Side-chain swaps in a minibinder against a HigA antitoxin

The target was a HigA family antidote protein from Pseudomonadota, the antitoxin of a bacterial toxin–antitoxin pair. Its site combined an extended loop near the N-terminus with neighboring helices, and the 93-residue binder met it mainly with strands and a C-terminal helix.

Target sequence: MNPIDGLRPVHPGEILCEDFLVPLGLSVNALAHALRVPATRLHEVVKERRAVTPDTALRLARYFGADAQSWLIFRPAST

Starting binder: DKEFSGEMSIKITKKELKSLLKNAEKLSGPSPFEGIEEKAEKISDDSPVEIRLMKEGKSYFAVFDLDGVEEAFEIEPEDLRRLFGFLALAYAQ

In silico complex, binder last:
């Protein structure tokens, strides 16, 4: 049996909620405000009804990158 | 083009993969993705590389697709945050 057969894709909203918002005590509204995106958009991402656009992904990376050093391991050349 | 509404994945080059793994090792110590560098050396420079974030139950997995050959690695919550940031940053850039 290929171990991959039992795996499913993960929506960004699931990770954002379970692995960032809940452990950090952040509300969707507070995060949306910090990212300067509409709260409705972020709520829909968390509910897995909306995709994460490249713009939103960049804002998330910048926001959580400032709060966690491990995010910076993806920047080999510029800073 | 990018089908990330139901999955988190990126497509990168072999060179970008090797760079990311090397930088991760410098910052965080040993890579949880044992053997990936060696397997990456066996594909051509223009072969597709894709990294997908997947799960089973409560466990998260990083799935590396090297020219159609997949290998999955269970990841810890701290490695999940690295991978999520990696995917978000690479996707946005």
């Amino acid at each position: 049996m290929n171990p991959i057969d039992g795996l499913r894709p993960v929506h960004p909203g699931e990770i954002l909620c379970e692995d960032f918002l809940v452990p950090l005590g952040l509300s969707v509204n507070a995060l949306a405000h910090a990212l300067r995106v509409p709260a409705t958009r972020l709520h829909e991402v968390v509910k897995e009804r909306r995709a994460v656009t490249p713009d939103t992904a960049l804002r998330l990376a910048r926001y959580f990158g400032a709060d966690a050093q491990s995010w910076l391991i993806f920047r080999p050349a510029s800073t | 083009d990018k089908e990330f509404s139901g999955e988190m994945s990126i497509k990168i080059t072999k060179k970008e993969l090797k760079s990311l793994l090397k930088n991760a090792e410098k910052l965080s110590g040993p890579s949880p993705f044992e053997g990936i560098e060696e397997k990456a050396e066996k594909i051509s420079d223009d072969s597709p590389v894709e990294i997908r974030l997947m799960k089973e139950g409560k466990s998260y997995f990083a799935v590396f697709d090297l020219d159609g050959v997949e290998e999955a690695f269970e990841i810890e919550p701290e490695d999940l945050r690295r991978l999520f940031g990696f995917l978000a940053l690479a996707y946005a850039q």

All structures and binding changes here were computed, not measured. Each round altered the template, the best design so far, and every swapped residue belonged to the binder.

1. The first round paired L20F with E56D. Helical L20 had touched target F74, and strand residue E56 had grazed target G6 and L7. The prediction showed no real change from the template. F20 added contact with target W71 and D56 settled against target L7, but neither was kept.

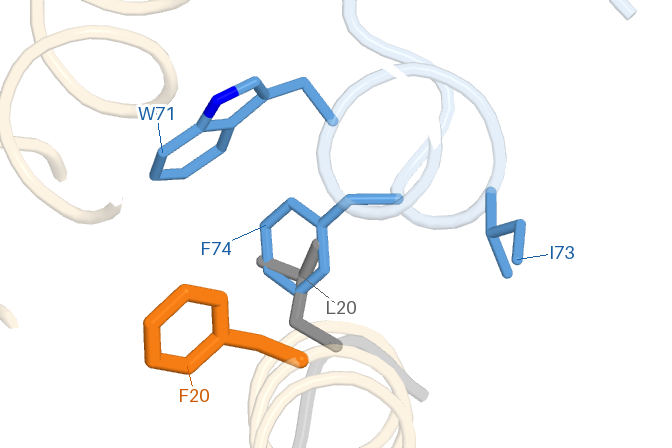
L20F near target W71, I73 and F74, with the old side chain gray, the new one orange and target residues blue. These views use one predicted model apiece and draw its polar contacts as dashes; a bond that most other predictions lack is treated as absent in the text.

2. R81H and R82T altered the C-terminal helix, where R81 had hydrogen-bonded to the backbone of target D19 and R82 had touched target S70. In the model, the swaps seemed to do little. The binder shifted, H81 lost that bond but stayed against target F20, and T82 met target W71, perhaps an even trade.

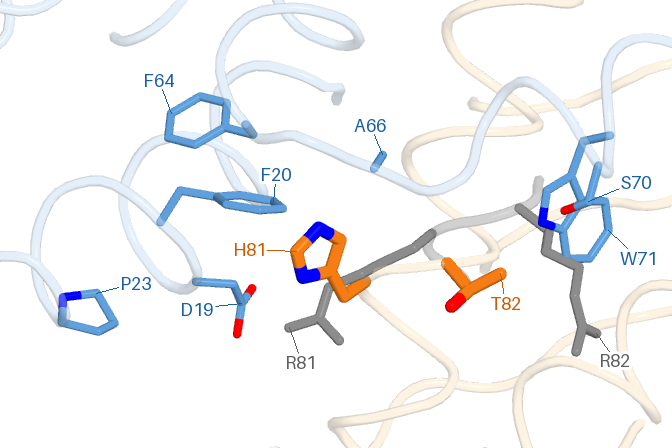
R81H and R82T near target D19, F20, S70 and W71.

3. Next came F4A and F86S. Loop residue F4 had only brushed target P12 and A51, while helical F86 had rested on target F74. This binder was predicted to roughly match the template. A4 reached target R50 and S86 still touched target F74, suggesting that neither ring was essential in this pose.

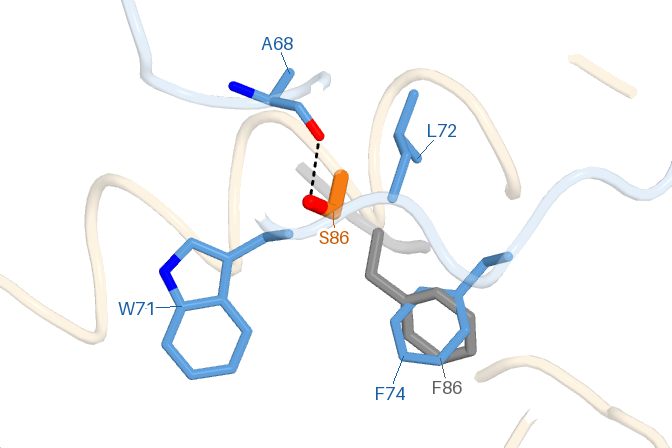
F86S near target A68, W71, L72 and F74.

4. S5E changed a loop residue with no steady partner, and E70D shortened a strand residue lying against target I4. Computed binding was about unchanged. E5 found no partner either and D70 kept the same neighbor, so the starting design remained the template.

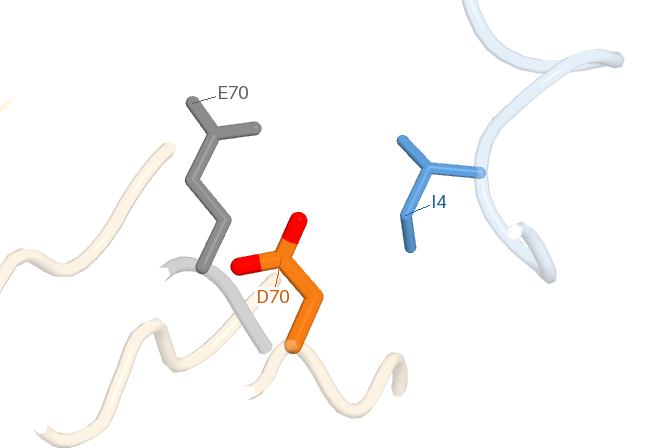
E70D beside target I4.

5. E7K reversed a loop charge beside target P9, and G85V added a side chain to the C-terminal helix, where glycine had skimmed target W71. The pair seemed to help predicted binding greatly and became the template. K7 still touched target P9, while V85 met target A61, F64 and G65. The binder shifted, bringing its F4 onto target P12 and its R82 onto target W71. Valine plausibly filled a hydrophobic gap, though neither swap was tested alone.

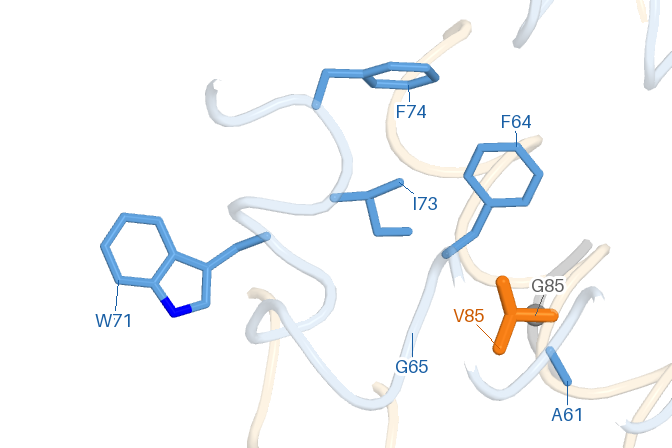
G85V near target A61, F64, G65 and W71.

6. S19N, at a helical position without steady contact, accompanied E56D, whose glutamate had grazed target G6 and L7. This binder was predicted to outbind the template and replaced it. D56 lay against target L7, N19 had no steady partner, and binder K55 and Y60 gained contact with target V10. Since E56D had also appeared in the neutral first round, the cause remained uncertain.

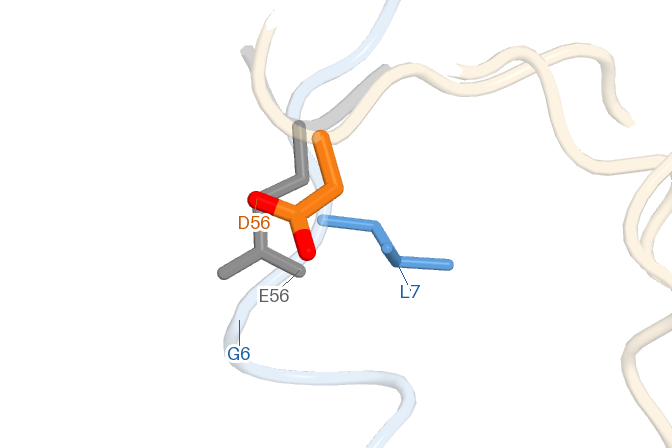
E56D beside target G6 and L7.

7. F61Y added a hydroxyl to a strand residue touching target L7, and L80R replaced a helical leucine lying against target I15 and D19. The model gave a large regression from the template. Y61 kept its neighbor, while R80 formed a salt bridge with target D19 but left I15, and the pose moved. An ion pair may have been poor compensation for hydrophobic packing.

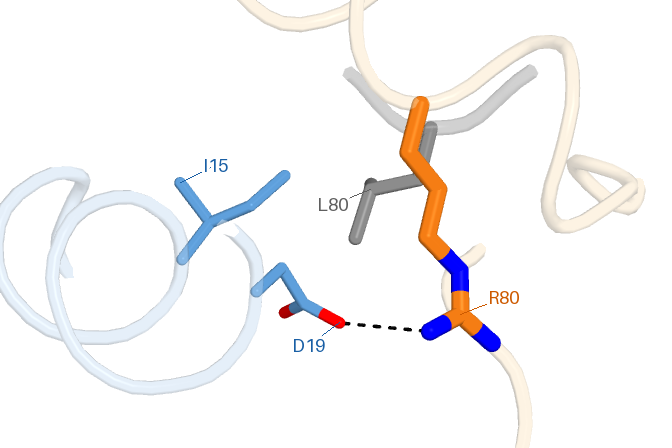
L80R beside target I15 and D19.

8. F4E was paired with E70T. By now F4 nestled among target P12, V52 and A57, and E70 still touched target I4. The swaps seemed to hurt predicted binding badly. E4 had no steady contact, and T70 moved to target P3. A carboxylate was probably ill suited to the nonpolar patch the ring had covered.

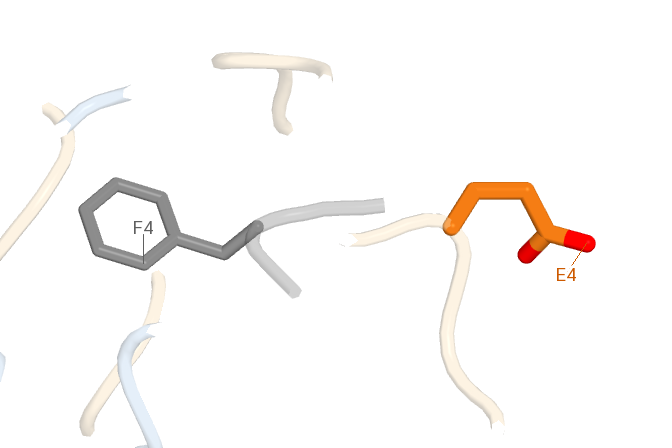
F4E, with the old binder laid onto the new pose and no target residue near enough to draw.

9. G6D changed a loop glycine skirting target H11 and P12. Y60F removed a hydroxyl from a strand tyrosine that touched target V10 and I15 and hydrogen-bonded to D19. This binder was predicted to fall far below the template. F60 kept the nonpolar contacts but lost the bond. D6 gained nothing, and binder S5 lost its hydrogen bond to target H11, so reduced loop flexibility may also have mattered.

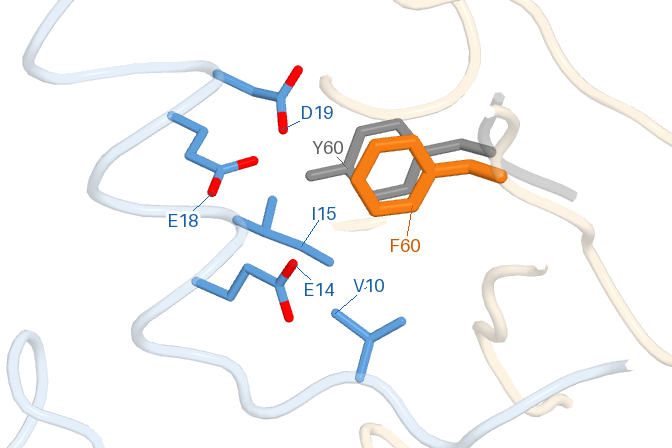
Y60F near target V10, I15 and D19.

10. F84L and A92I both lay in the C-terminal helix, where F84 had spanned target P12, I15 and F20 and A92 had touched target L58. The computed result was a steep regression. In a shifted pose, L84 reached only target I15, while I92 stayed on L58. Leucine was probably too small to cover the patch, although isoleucine's extra bulk may have contributed.

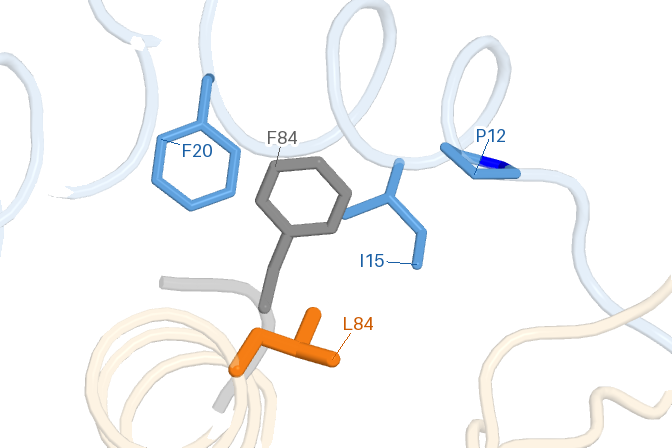
F84L near target P12, I15 and F20.

11. E71D shortened a strand residue at the edge of target I4, and Y91R replaced a helical ring resting on target P54 and A57. The change seemed to weaken modelled binding sharply. Neither new residue held a steady contact, and binder F4 left its patch as the pose moved. That nonpolar surface likely suited a flat ring better than a flexible, charged chain.

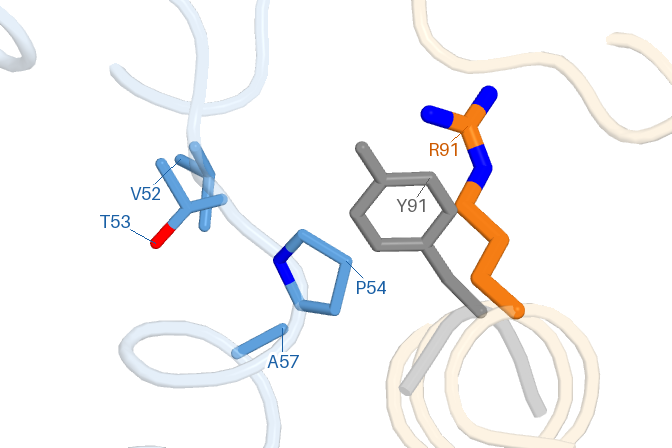
Y91R near target V52, T53, P54 and A57.

12. L53M and L89F replaced a strand leucine touching target I15 and a helical leucine touching target L72. This binder was expected to underperform the template by a wide margin. M53 made a backbone hydrogen bond with target V10, and F89 turned to target L58 and A61. Both abandoned the old partners, which the leucines may have fitted better.

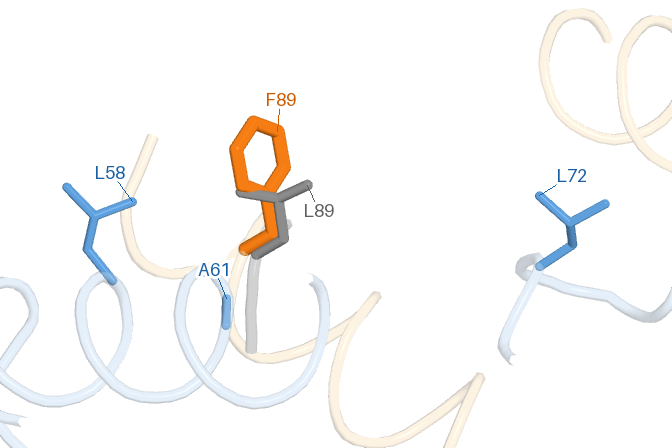
L89F near target L58, A61 and L72.

13. F4A came with L89I, altering the ring on target P12, V52 and A57 and the leucine on target L72. The prediction was a large step down from the template. The pose shifted, A4 made only glancing contacts, and I89 met target A61 and W71. F4A had been tolerated in round 3, but the ring had since gained a seat and presumably had more to lose.

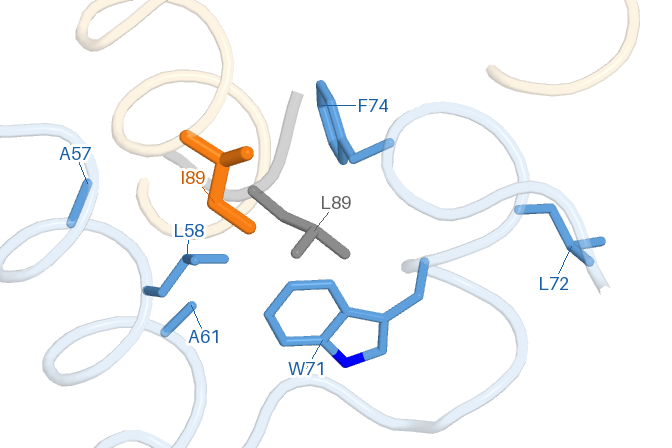
L89I near target A61, W71 and L72.

14. S5V and K55Y followed. Loop residue S5 had hydrogen-bonded to target H11. Strand residue K55 had paired its backbone with target R8 and formed salt bridges with target E14 and E18. The swaps seemed very harmful to predicted binding. The model could not place the binder reliably, so lost charge pairing was only a possible explanation.

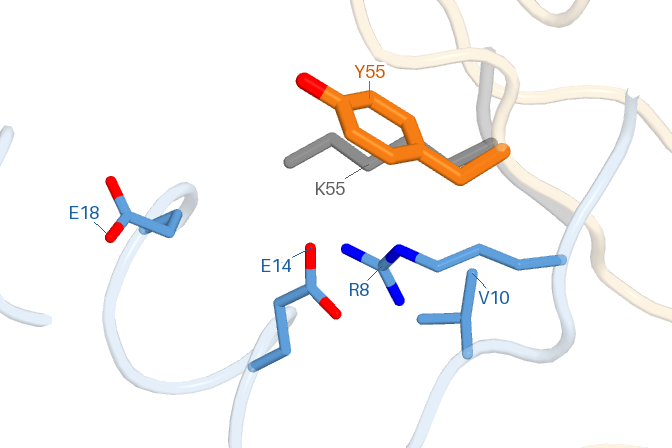
K55Y near target R8, V10, E14 and E18.

15. R81K and F86N changed helical residues that had touched target D19 and F20, and target L72, respectively. This binder was predicted to underperform the template. K81 retained only target F20, while N86 hydrogen-bonded to the backbone of target W71, L72 and I73. Those bonds may not have offset packing lost elsewhere, including binder V85 against target F20.

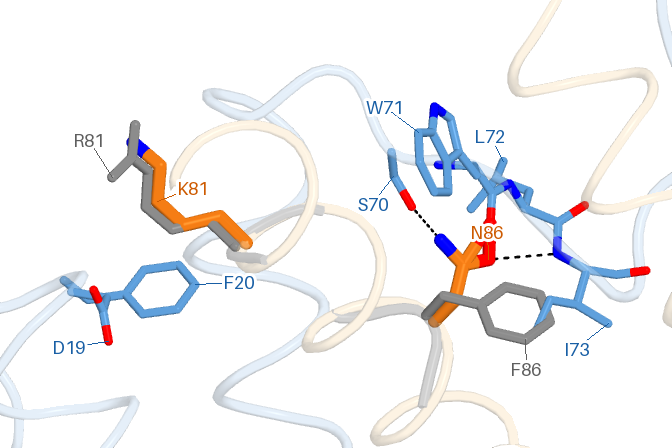
F86N and R81K near target D19, F20, W71, L72 and I73.

16. R82K and L83A altered helical neighbors that both lay against target W71, with R82 also hydrogen-bonding to target Q69. Computed binding fell far below the template's. The pose moved, and neither new residue kept a steady contact. The smaller side chains probably could not hold this loop, which R82 had not yet gripped when it tolerated threonine in round 2.

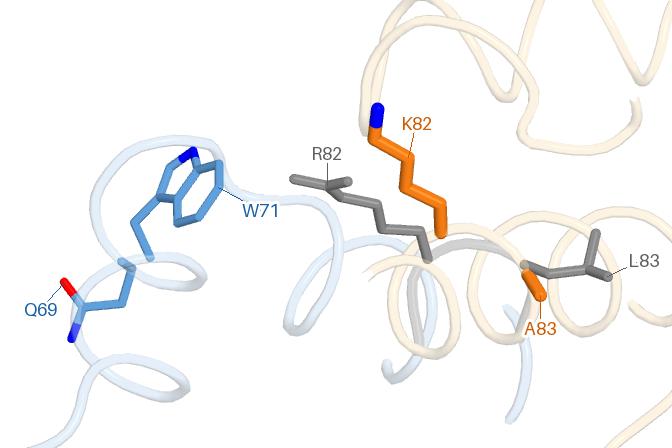
R82K and L83A beside target Q69 and W71.

The best design was the template from round 6, carrying E7K, S19N, E56D and G85V. It had a confidently modelled interface and was predicted to bind far better than the start.

Final binder: DKEFSGKMSIKITKKELKNLLKNAEKLSGPSPFEGIEEKAEKISDDSPVEIRLMKDGKSYFAVFDLDGVEEAFEIEPEDLRRLFVFLALAYAQ

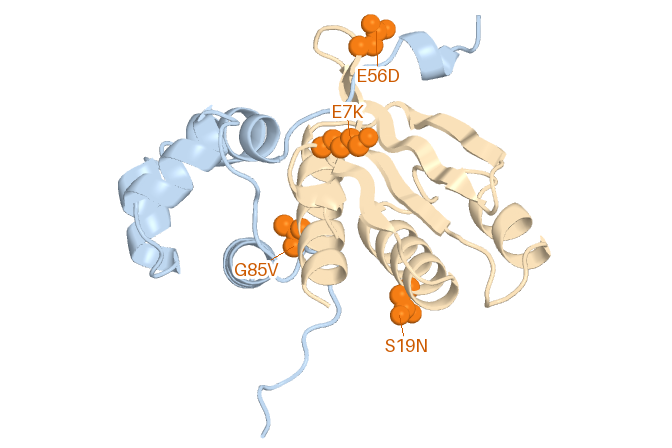
The final complex, with the target pale blue, the binder pale orange and side chains differing from the start as orange spheres.

Because swaps came in pairs, lessons about single positions remained inferences. The predictions favored broad nonpolar coverage: binder rings at 4, 84 and 91 over target P12, F20, P54 and A57, valine at 85 against target A61 and F64, and leucines at 53 and 80 on target I15 and at 89 on target L72. Binder L83 and the first helix gathered around target W71.

They also favored well-placed polar anchors: backbone pairing of binder M8 and K55 with target V10 and R8, lysine at 55 facing target E14 and E18, a tyrosine hydroxyl at 60 for target D19, and arginine at 82 for target Q69. They disfavored putting charges on nonpolar patches, shrinking well-seated side chains, and giving up packing for a new salt bridge or hydrogen bond.